# Binding a PRORP repeat region, swap by swap

The target is the pentacotripeptide-repeat region of a PRORP domain-containing protein from Solanoideae.

Target sequence: MSRICLRNCNGIFAENKVKDAVELFKKLVREKTCEPDEFMYAIVMNGLSKRGHTQKIVSLLRLMEQGKTQPDICIYNIVIDAHCKDGNLDAAINVLNEMKQKDIYPDIVTYTSIIDGLCKFGQWEKATTLFSEMVNIHMYLDLRVFNILIDGLCKEGKVEDARK

Starting binder sequence: MSEEEEEEESEEEEEEEEELEAIREKLEELQERIKEQEFDDDTEKEKVEEGEDKAAKSDSPTMAILYLIQAAFYFVQYLQKRRRKRRRR

Here is the predicted structure of the unmutated complex.
């Protein structure tokens, strides 16, 4: 069972076989024939993310929430990244709020993914709000994060100086 | 053996210091642009000034950088709002 889902995640099969494999995986979990751990869910969901199957990723998140295996920070970060890539930034923020409500603390990866997505899609007010939240909780410094954010800020700030 | 490990750690520290210096230079450019900006709205101006004040009072270089980035976010937010007003004209 798990090996069939892994092959689908690596992009070996056609689109209709991906749908069939996901539905079979969900059926086996609901019938309690298989109880995948967080690692197995993450492998399947990450493979679907590489293929742009965001709605299937969300359905797997909801399946996890109904079962004994609860989502961890890795699972939420996969869902958030998928939404950010699609430009569904309101959905990404909703998932961020869901993980907080479940006492799963967002990390630097969580905030950076959403802030970068918000900047790329021009939602600077929301990006500013989330960055202020990140500062207020004294999140650990990552120079890669600083470079990503500063590059975007400099580009936007330079638009006014193009006439120099 | 230990000399090779010291050299590798020294090279990593030099790379981090170069990245940090590049960050400081970019932030200095943004600060100069903020000084040149005439704000027609006090909301973002107050937040930018607050961030710059916190950076200046910070004992931690890391926190100073964070506060300056925060000020830069409010600055860009202001520019985006101004850009929208120009397009609606």
């Amino acid at each position: 069972m798990s090996r069939i889902c892994l092959r689908n995640c690596n992009g070996i099969f056609a689109e209709n076989k991906v749908k069939d494999a996901v539905e079979l995986f969900k059926k086996l979990v609901r019938e309690k024939t298989c109880e995948p751990d967080e690692f197995m869910y993450a492998i399947v969901m990450n493979g679907l993310s590489k293929r742009g199957h965001t709605q299937k990723i969300v359905s797997l998140l909801r399946l996890m929430e109904q079962g004994k295996t609860q989502p961890d920070i890795c699972i939420y970060n996969i869902v958030i990244d998928a939404h950010c890539k699609d430009g569904n930034l309101d959905a990404a923020i909703n998932v961020l709020n869901e993980m907080k409500q479940k006492d799963i603390y967002p990390d630097i990866v969580t905030y950076t993914s959403i802030i970068d997505g918000l900047c790329k899609f021009g939602q600077w007010e929301k990006a500013t709000t989330l960055f202020s939240e990140m500062v207020n909780i004294h999140m650990y410094l990552d120079l890669r994060v600083f470079n990503i954010l500063i590059d975007g800020l400099c580009k936007e700030g330079k638009v006014e100086d193009a006439r120099k | 053996m230990s000399e090779e490990e010291e050299e590798e750690e020294s090279e990593e520290e030099e790379e981090e210091e170069e990245e940090l210096e590049a960050i400081r230079e970019k932030l200095e450019e943004l600060q100069e642009r903020i000084k040149e900006q005439e704000f027609d709205d006090d909301t973002e101006k107050e937040k930018v000034e607050e961030g710059e004040d916190k950076a200046a009072k910070s004992d931690s270089p890391t926190m100073a950088i964070l506060y300056l980035i925060q000020a830069a976010f409010y600055f860009v937010q202001y520019l985006q709002k101004r850009r929208r007003k120009r397009r609606r004209r």

Every structure and outcome here comes from computation, with no affinity measured in an experiment.

## The faces of binder helices 1 and 3

Step 1. Imagine the starting binder, the initial template, with alanine in place of Ile65, valine in place of Ile69 and leucine in place of Phe73, all on helix 3. Ile65 touches target Phe146, and Ile69 touches target Phe131, Phe146 and Ile150. Phe73 fills a target pocket lined by Ile115, Cys119, Trp124, Ala127, Thr128, Phe131 and Leu153. How would affinity compare?

Prediction: Much lower, with no reliable pose. Each swap shrinks a nonpolar side chain, so together they probably leave the hydrophobic surface underfilled.

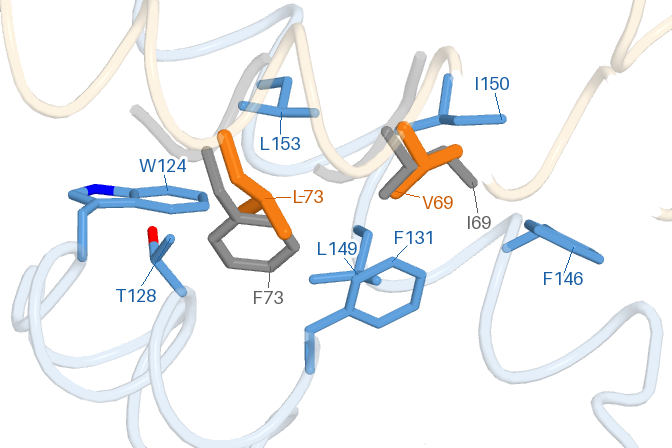
Leucine in place of Phe73 and valine in place of Ile69 near target Trp124, Phe131 and Phe146, with old side chains gray, new ones orange and target residues blue. In every panel, a dashed line is a polar contact in that particular model; the text follows the consensus of the predictions, so the two can differ.

Step 2. Is complex formation favoured by glutamate in place of Ala22 on helix 1 and valine in place of Pro61 on helix 3? Neither old residue keeps a steady target contact.

Prediction: Favoured, and this becomes the template. Glu22 hydrogen-bonds to target Asn147, as binder Lys26 now does too. Binder Glu19 gains contact with target Leu143, and binder Arg33 pairs with target Glu160. Val61 makes no lasting contact but may steady its helix, so either swap could contribute.

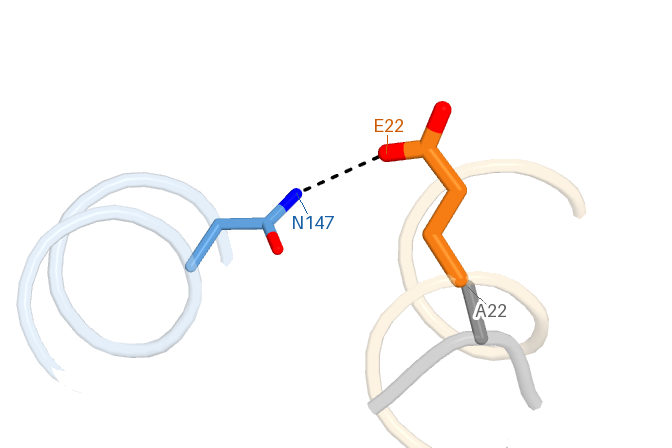
Glutamate in place of Ala22 beside target Asn147.

Step 3. Would ordering valine in place of Glu14 and alanine in place of Tyr74 give a better binder? Glu14, on helix 1, has no stable contact, while Tyr74, on helix 3, rests on target Thr128 and hydrogen-bonds to Ser132.

Prediction: No, a far worse one, without a dependable pose. Alanine has neither the ring nor the hydroxyl, which is the likelier cause, although Val14 is not tested separately.

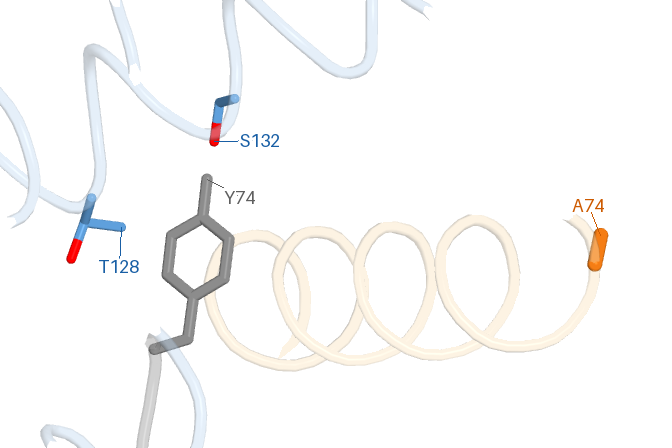
Alanine in place of Tyr74, overlaid on the earlier pose near target Thr128 and Ser132.

Step 4. Imagine aspartate in place of Glu22 and arginine in place of Ala72. Glu22 hydrogen-bonds to target Asn147, and Ala72, on helix 3, lies against target Leu153. How would affinity compare?

Prediction: Much lower, and the model finds no convincing placement. Arginine may be too large and charged for the space beside Leu153, while the shorter aspartate may fall short of Asn147.

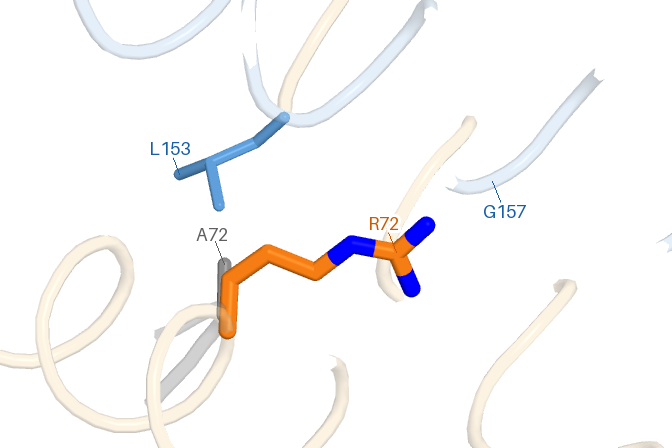
Arginine in place of Ala72 near target Leu153 and Gly157.

Step 5. Is complex formation favoured by methionine in place of Arg33, glutamine in place of Thr62 and valine in place of Ile69? Arg33, on helix 1, forms a salt bridge with target Glu160. On helix 3, Thr62 touches target Phe146, and Ile69 touches target Phe131, Phe146 and Ile150.

Prediction: Favoured, and all three swaps enter the template. Met33 lies against target Gly157 and Lys158, Gln62 reaches target Tyr140 as well as Phe146, and Val69 keeps isoleucine's partners. Binder Arg83 switches its salt bridge from target Glu156 to Glu160. Broader packing may explain the gain, and valine's presence here suggests it was not the main problem in step 1.

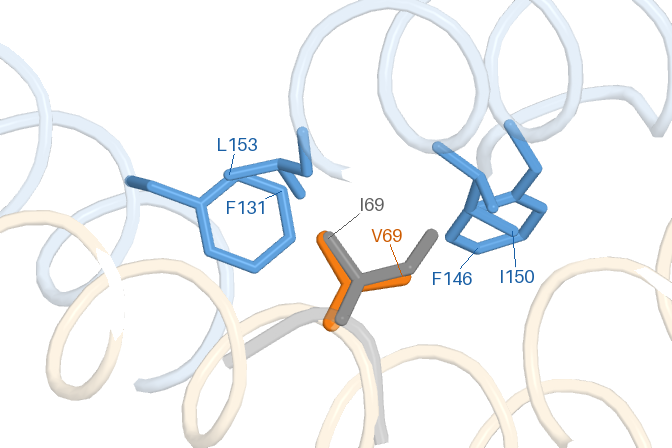
Valine in place of Ile69 among target Phe131, Phe146, Ile150 and Leu153.

## Around target Leu143 and Phe146

Step 6. Would ordering alanine in place of both Glu19 and Ile65 give a better binder? Glu19, on helix 1, touches target Leu143 and Arg144 and hydrogen-bonds to Asn147. Ile65 touches target Phe146.

Prediction: No, a much worse one. Ala19 retains only Leu143, and Ala65 still meets Phe146. Binder Lys26 loses target Cys154, though binder Met63 picks up target His138. The missing hydrogen bond and thinner packing probably both matter.

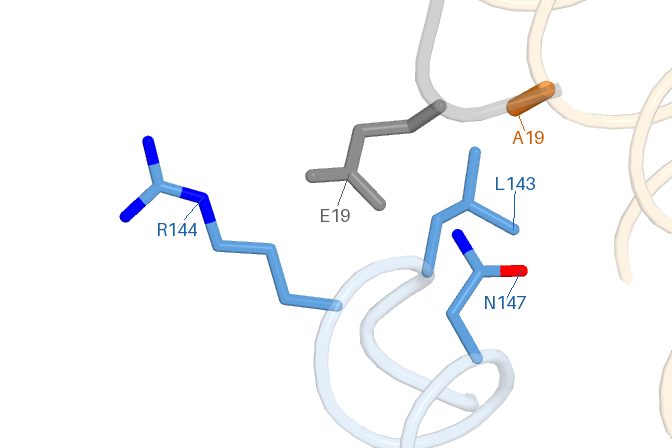
Alanine in place of Glu19 near target Leu143, Arg144 and Asn147.

Step 7. Imagine alanine in place of Ile65 and leucine in place of Phe73. Ile65 sits on target Phe146, while Phe73 occupies the target's Trp124 and Phe131 pocket and makes a backbone hydrogen bond to Thr128. How would affinity compare?

Prediction: Far lower, with no trustworthy pose. These swaps recur from step 1, now on a template that accommodates Val69, which strengthens the case that one or both remove needed hydrophobic bulk.

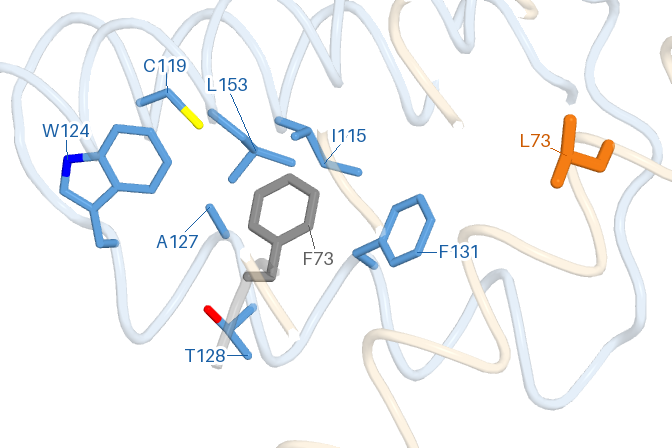
Leucine in place of Phe73, overlaid on the earlier pose among target Trp124, Thr128, Phe131 and Leu153.

Step 8. Is complex formation favoured by threonine in place of Leu68 and arginine in place of Lys85? Both positions are on helix 3, and neither has a steady target partner.

Prediction: Strongly disfavoured, and no clear pose emerges. The contacts do not explain this. Threonine is more polar than leucine and less suited to helices, so it may unsettle the binder's own fold.

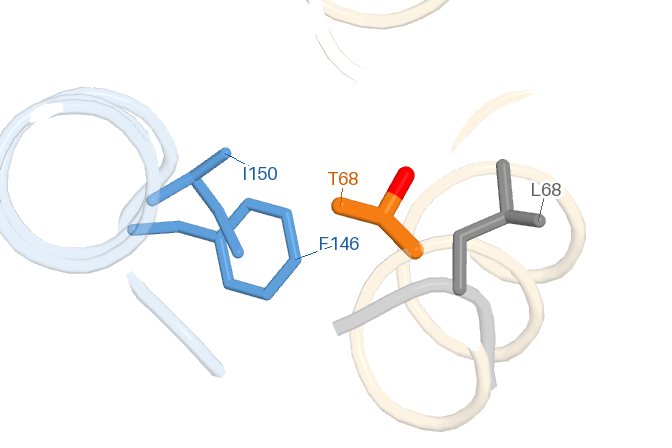
Threonine in place of Leu68, shown with target Phe146 and Ile150.

Step 9. Would ordering arginine in place of Glu19 and isoleucine in place of Leu66 give a better binder? Glu19 meets target Leu143, Arg144 and Asn147. Leu66, on helix 3, nestles against target Phe131, Val135 and Phe146.

Prediction: No, a worse one. Arg19 keeps Leu143 but loses the Asn147 hydrogen bond and brings positive charge close to Arg144, a plausible penalty. Ile66 keeps leucine's partners and adds target Leu141, yet binder Tyr67 and Gln70 both lose Val135.

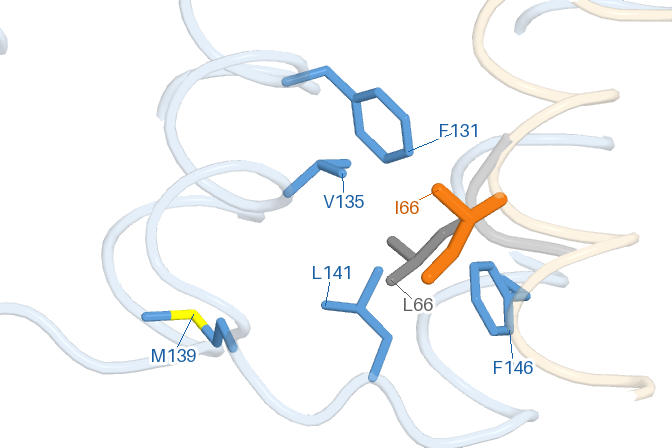
Isoleucine in place of Leu66 near target Phe131, Val135, Leu141 and Phe146.

## Helix 1 and the pocket at target Trp124

Step 10. Imagine alanine in place of Glu19, which hydrogen-bonds to target Asn147 beside Leu143 and Arg144, and leucine in place of Phe73, which fills the target pocket. How would affinity compare?

Prediction: Much lower. Ala19 only grazes Leu143. Leu73 still touches target Trp124, Thr128, Phe131 and Leu153, but loses Ile115, Cys119, Ala127 and the backbone hydrogen bond. Binder Tyr74 also loses its bond to target Ser132. Leucine seems unable to reach as far as the ring, although Ala19 may share the cost.

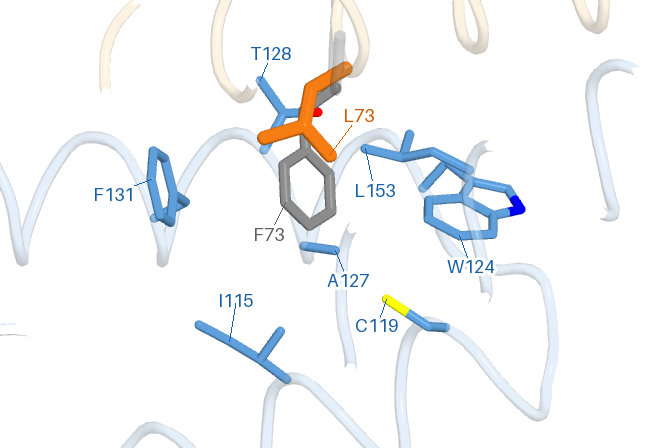
Leucine in place of Phe73 amid target Ile115, Cys119, Trp124, Ala127 and Phe131.

Step 11. Is complex formation favoured by arginine in place of Glu19, methionine in place of Leu20 and aspartate in place of Glu36, all on helix 1? Glu19 contacts target Leu143, Arg144 and Asn147, Leu20 touches target Leu143, and Glu36 brushes target Lys164.

Prediction: Strongly disfavoured. The binder shifts, with Arg19 hydrogen-bonding to target Tyr140 and neither Met20 nor Asp36 holding a contact. Binder Glu22 and Ile23 both leave Asn147. The charge reversal near Arg144 may help push helix 1 out of position.

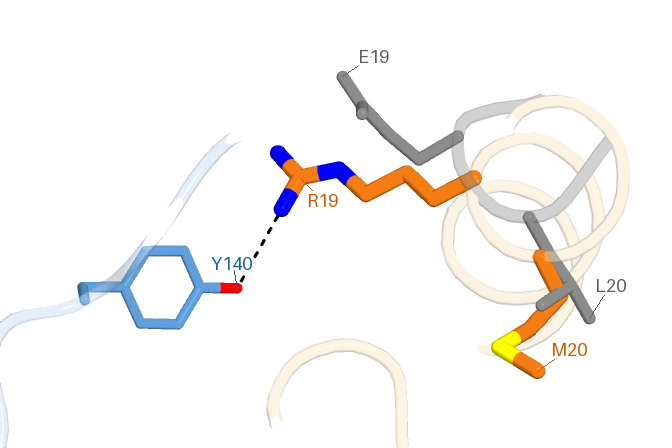
Arginine in place of Glu19 and methionine in place of Leu20, shown with target Tyr140 and the old binder overlaid on the new pose.

Step 12. Would ordering proline in place of Glu19, arginine in place of Lys26 and aspartate in place of Arg84 give a better binder? Glu19 and Lys26, on helix 1, both hydrogen-bond to target Asn147. Lys26 also touches target Ile150 and Cys154 and pairs with Asp151, while Arg84, on helix 3, pairs with target Glu125.

Prediction: No, a worse one. Pro19 and Asp84 have no steady partners. Arg26 keeps Ile150, Cys154 and the Asp151 salt bridge, but loses Asn147 and approaches the like charge of target Lys158. Lost polar contacts are a likely cause, and proline may also distort the helix.

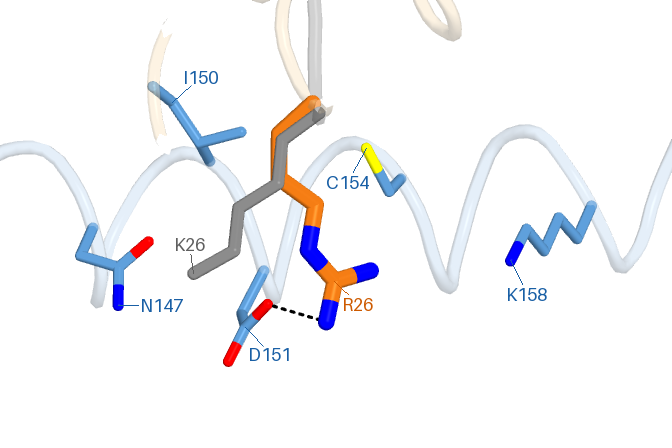
Arginine in place of Lys26 near target Asn147, Asp151, Cys154 and Lys158.

Step 13. Imagine leucine in place of Lys26, leucine in place of Phe73 and tyrosine in place of Lys81. Lys26 links target Asn147 and Asp151, Phe73 sits in the target pocket, and Lys81, on helix 3, touches target Glu125. How would affinity compare?

Prediction: Far lower, with no credible pose. Leu26 can form neither of lysine's polar links, which probably compounds poorer filling of the pocket. The part played by Tyr81 is unclear.

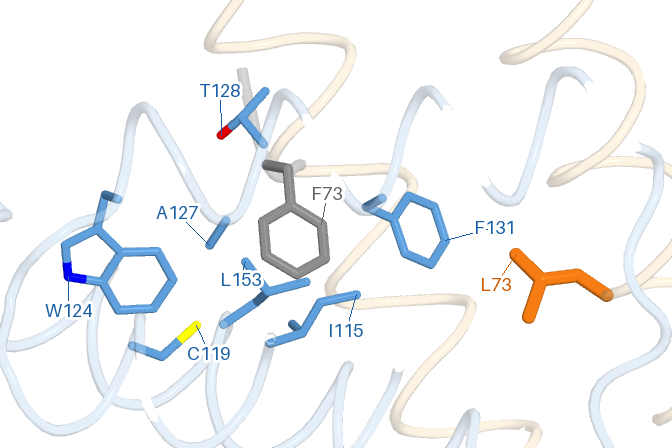
Leucine in place of Phe73, overlaid on the earlier pose near target Cys119, Trp124, Phe131 and Leu153.

Step 14. Is complex formation favoured by histidine in place of Gln37 and leucine in place of Phe73? Gln37, in a loop, just skims target Lys164, while Phe73 reaches target Ile115 and Cys119 within the pocket.

Prediction: Strongly disfavoured. His37 has no steady contact, and Leu73 retains only target Phe131. On helix 1, Glu16, Glu19 and Glu22 lose target Leu143, Arg144 and Asn147, respectively. Since Gln37 contributes so little contact, losing the ring is the likelier cause.

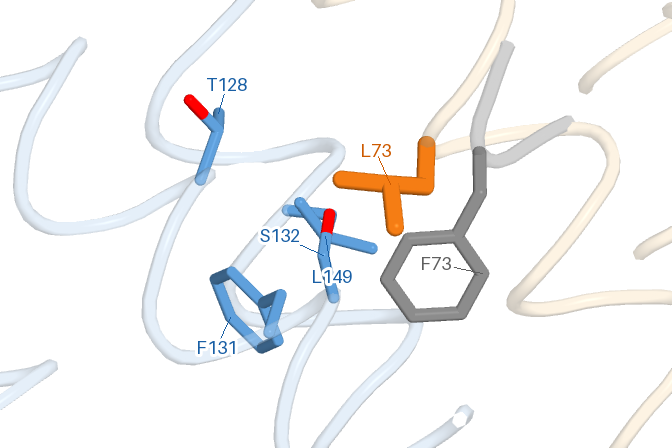
Leucine in place of Phe73 near target Thr128, Phe131 and Ser132, with the old binder overlaid on the new pose.

## Along binder helix 3

Step 15. Would ordering methionine in place of Ile65 and lysine in place of Gln70 give a better binder? Ile65 touches target Phe146, and Gln70 lies against target Phe131 and Val135 while hydrogen-bonding to Ser132.

Prediction: No, a far worse one, and its placement is uncertain. Lysine would bring charge to a largely nonpolar patch, and flexible methionine may fit less snugly than isoleucine.

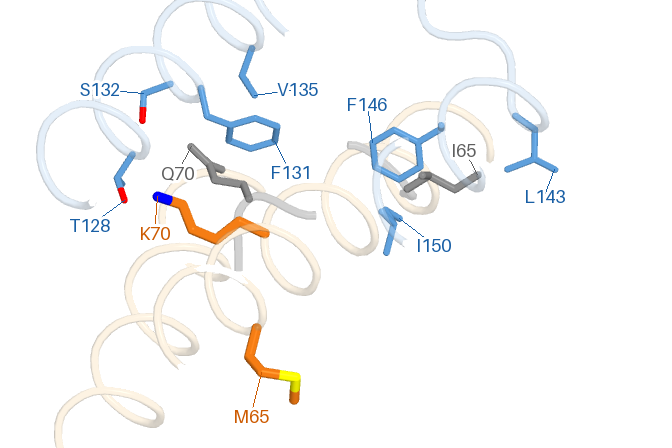
Lysine in place of Gln70 and methionine in place of Ile65 near target Phe131, Ser132, Val135 and Phe146.

Step 16. Imagine phenylalanine in place of Ile65 and methionine in place of Leu66. Both old residues touch target Phe146, and Leu66 also meets target Phe131 and Val135. How would affinity compare?

Prediction: Much lower, with no reliable pose. Both replacements are hydrophobic, so shape may be the issue. Designs with smaller, more flexible and bulkier residues at position 65 all fare badly, though always alongside other swaps.

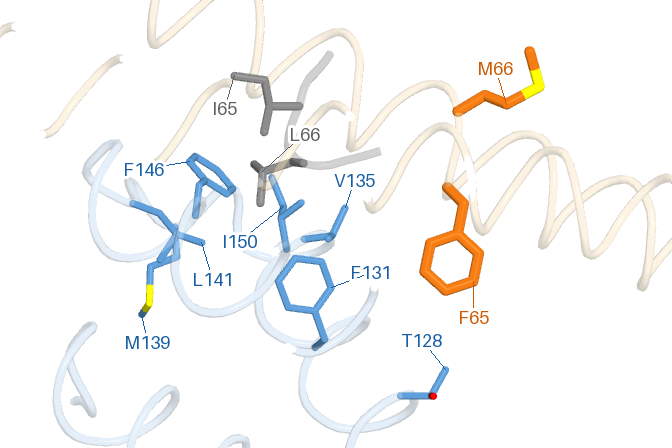
Phenylalanine in place of Ile65 and methionine in place of Leu66, overlaid on the earlier pose near target Phe131, Val135 and Phe146.

Step 17. Is complex formation favoured by tyrosine in place of Ile23, leucine in place of Phe73 and glutamine in place of Arg84? Ile23, on helix 1, touches target Leu143, Asn147 and Ile150. Phe73 occupies the pocket, and Arg84 pairs with target Glu125.

Prediction: Strongly disfavoured, without a convincing pose. Tyrosine may crowd helix 1 against the target and glutamine cannot form the salt bridge, probably adding to the cost of the missing ring.

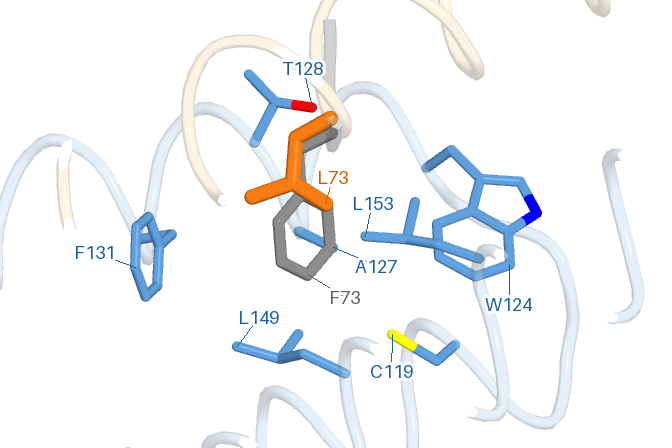
Leucine in place of Phe73 near target Cys119, Trp124, Phe131 and Leu153.

Step 18. Would ordering serine in place of Phe73 and threonine in place of Tyr74 give a better binder? Phe73 fills the target pocket, and Tyr74 rests on target Thr128 with a hydrogen bond to Ser132.

Prediction: No, a much worse one, with no dependable pose. Small polar side chains would probably leave the pocket empty and Ser132 out of reach.

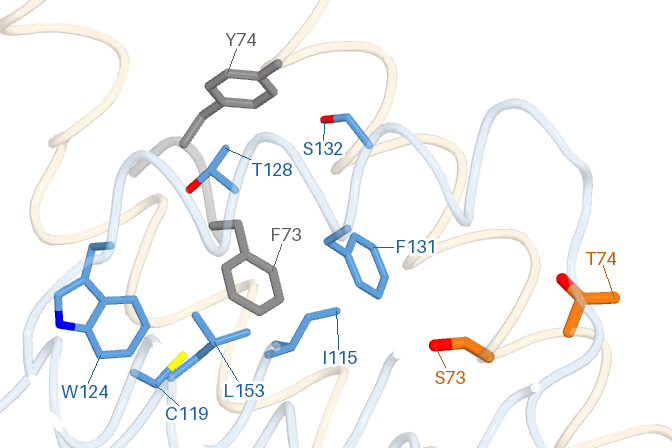
Serine in place of Phe73 and threonine in place of Tyr74, overlaid on the earlier pose near target Trp124, Thr128, Phe131 and Ser132.

## What the target wants from a binder

The best design is the template from step 5, carrying Glu22, Met33, Val61, Gln62 and Val69. It is predicted to bind far better than the starting binder, with a confidently modelled interface.

Final binder sequence: MSEEEEEEESEEEEEEEEELEEIREKLEELQEMIKEQEFDDDTEKEKVEEGEDKAAKSDSVQMAILYLVQAAFYFVQYLQKRRRKRRRR

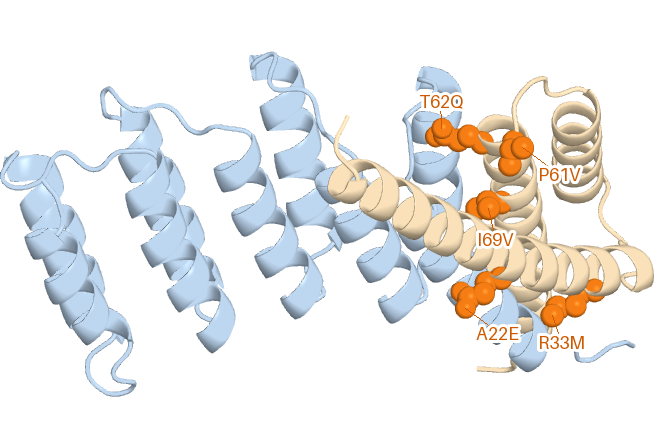
The whole final complex, with the target pale blue, the binder pale orange and side chains that differ from the start as orange spheres.

The predictions favor a closely fitted hydrophobic face on binder helix 3. Phe73 supplies a ring for the target's Trp124 and Phe131 pocket, and Tyr74 and Gln70 hydrogen-bond to target Ser132. Aliphatic Ile65, Leu66 and valine or isoleucine at position 69 cover target Phe146, with Gln62 reaching Tyr140. Small Ala72 suits the space beside target Leu153, while positive Arg83 and Arg84 meet target Glu160 and Glu125.

On helix 1, they favor Glu19, Glu22 and Lys26 around target Asn147, with the lysine also pairing with Asp151. Nonpolar Ile23 covers target Leu143 and Ile150, and Met33 lies by target Gly157 and Lys158.

Because swaps come in groups, individual effects remain inferences. Still, the predictions argue against shrinking the binder's Phe73 or Tyr74, reshaping Ile65, replacing Leu68 with threonine, putting charge at positions 70 or 72, and placing a positive side chain near target Arg144.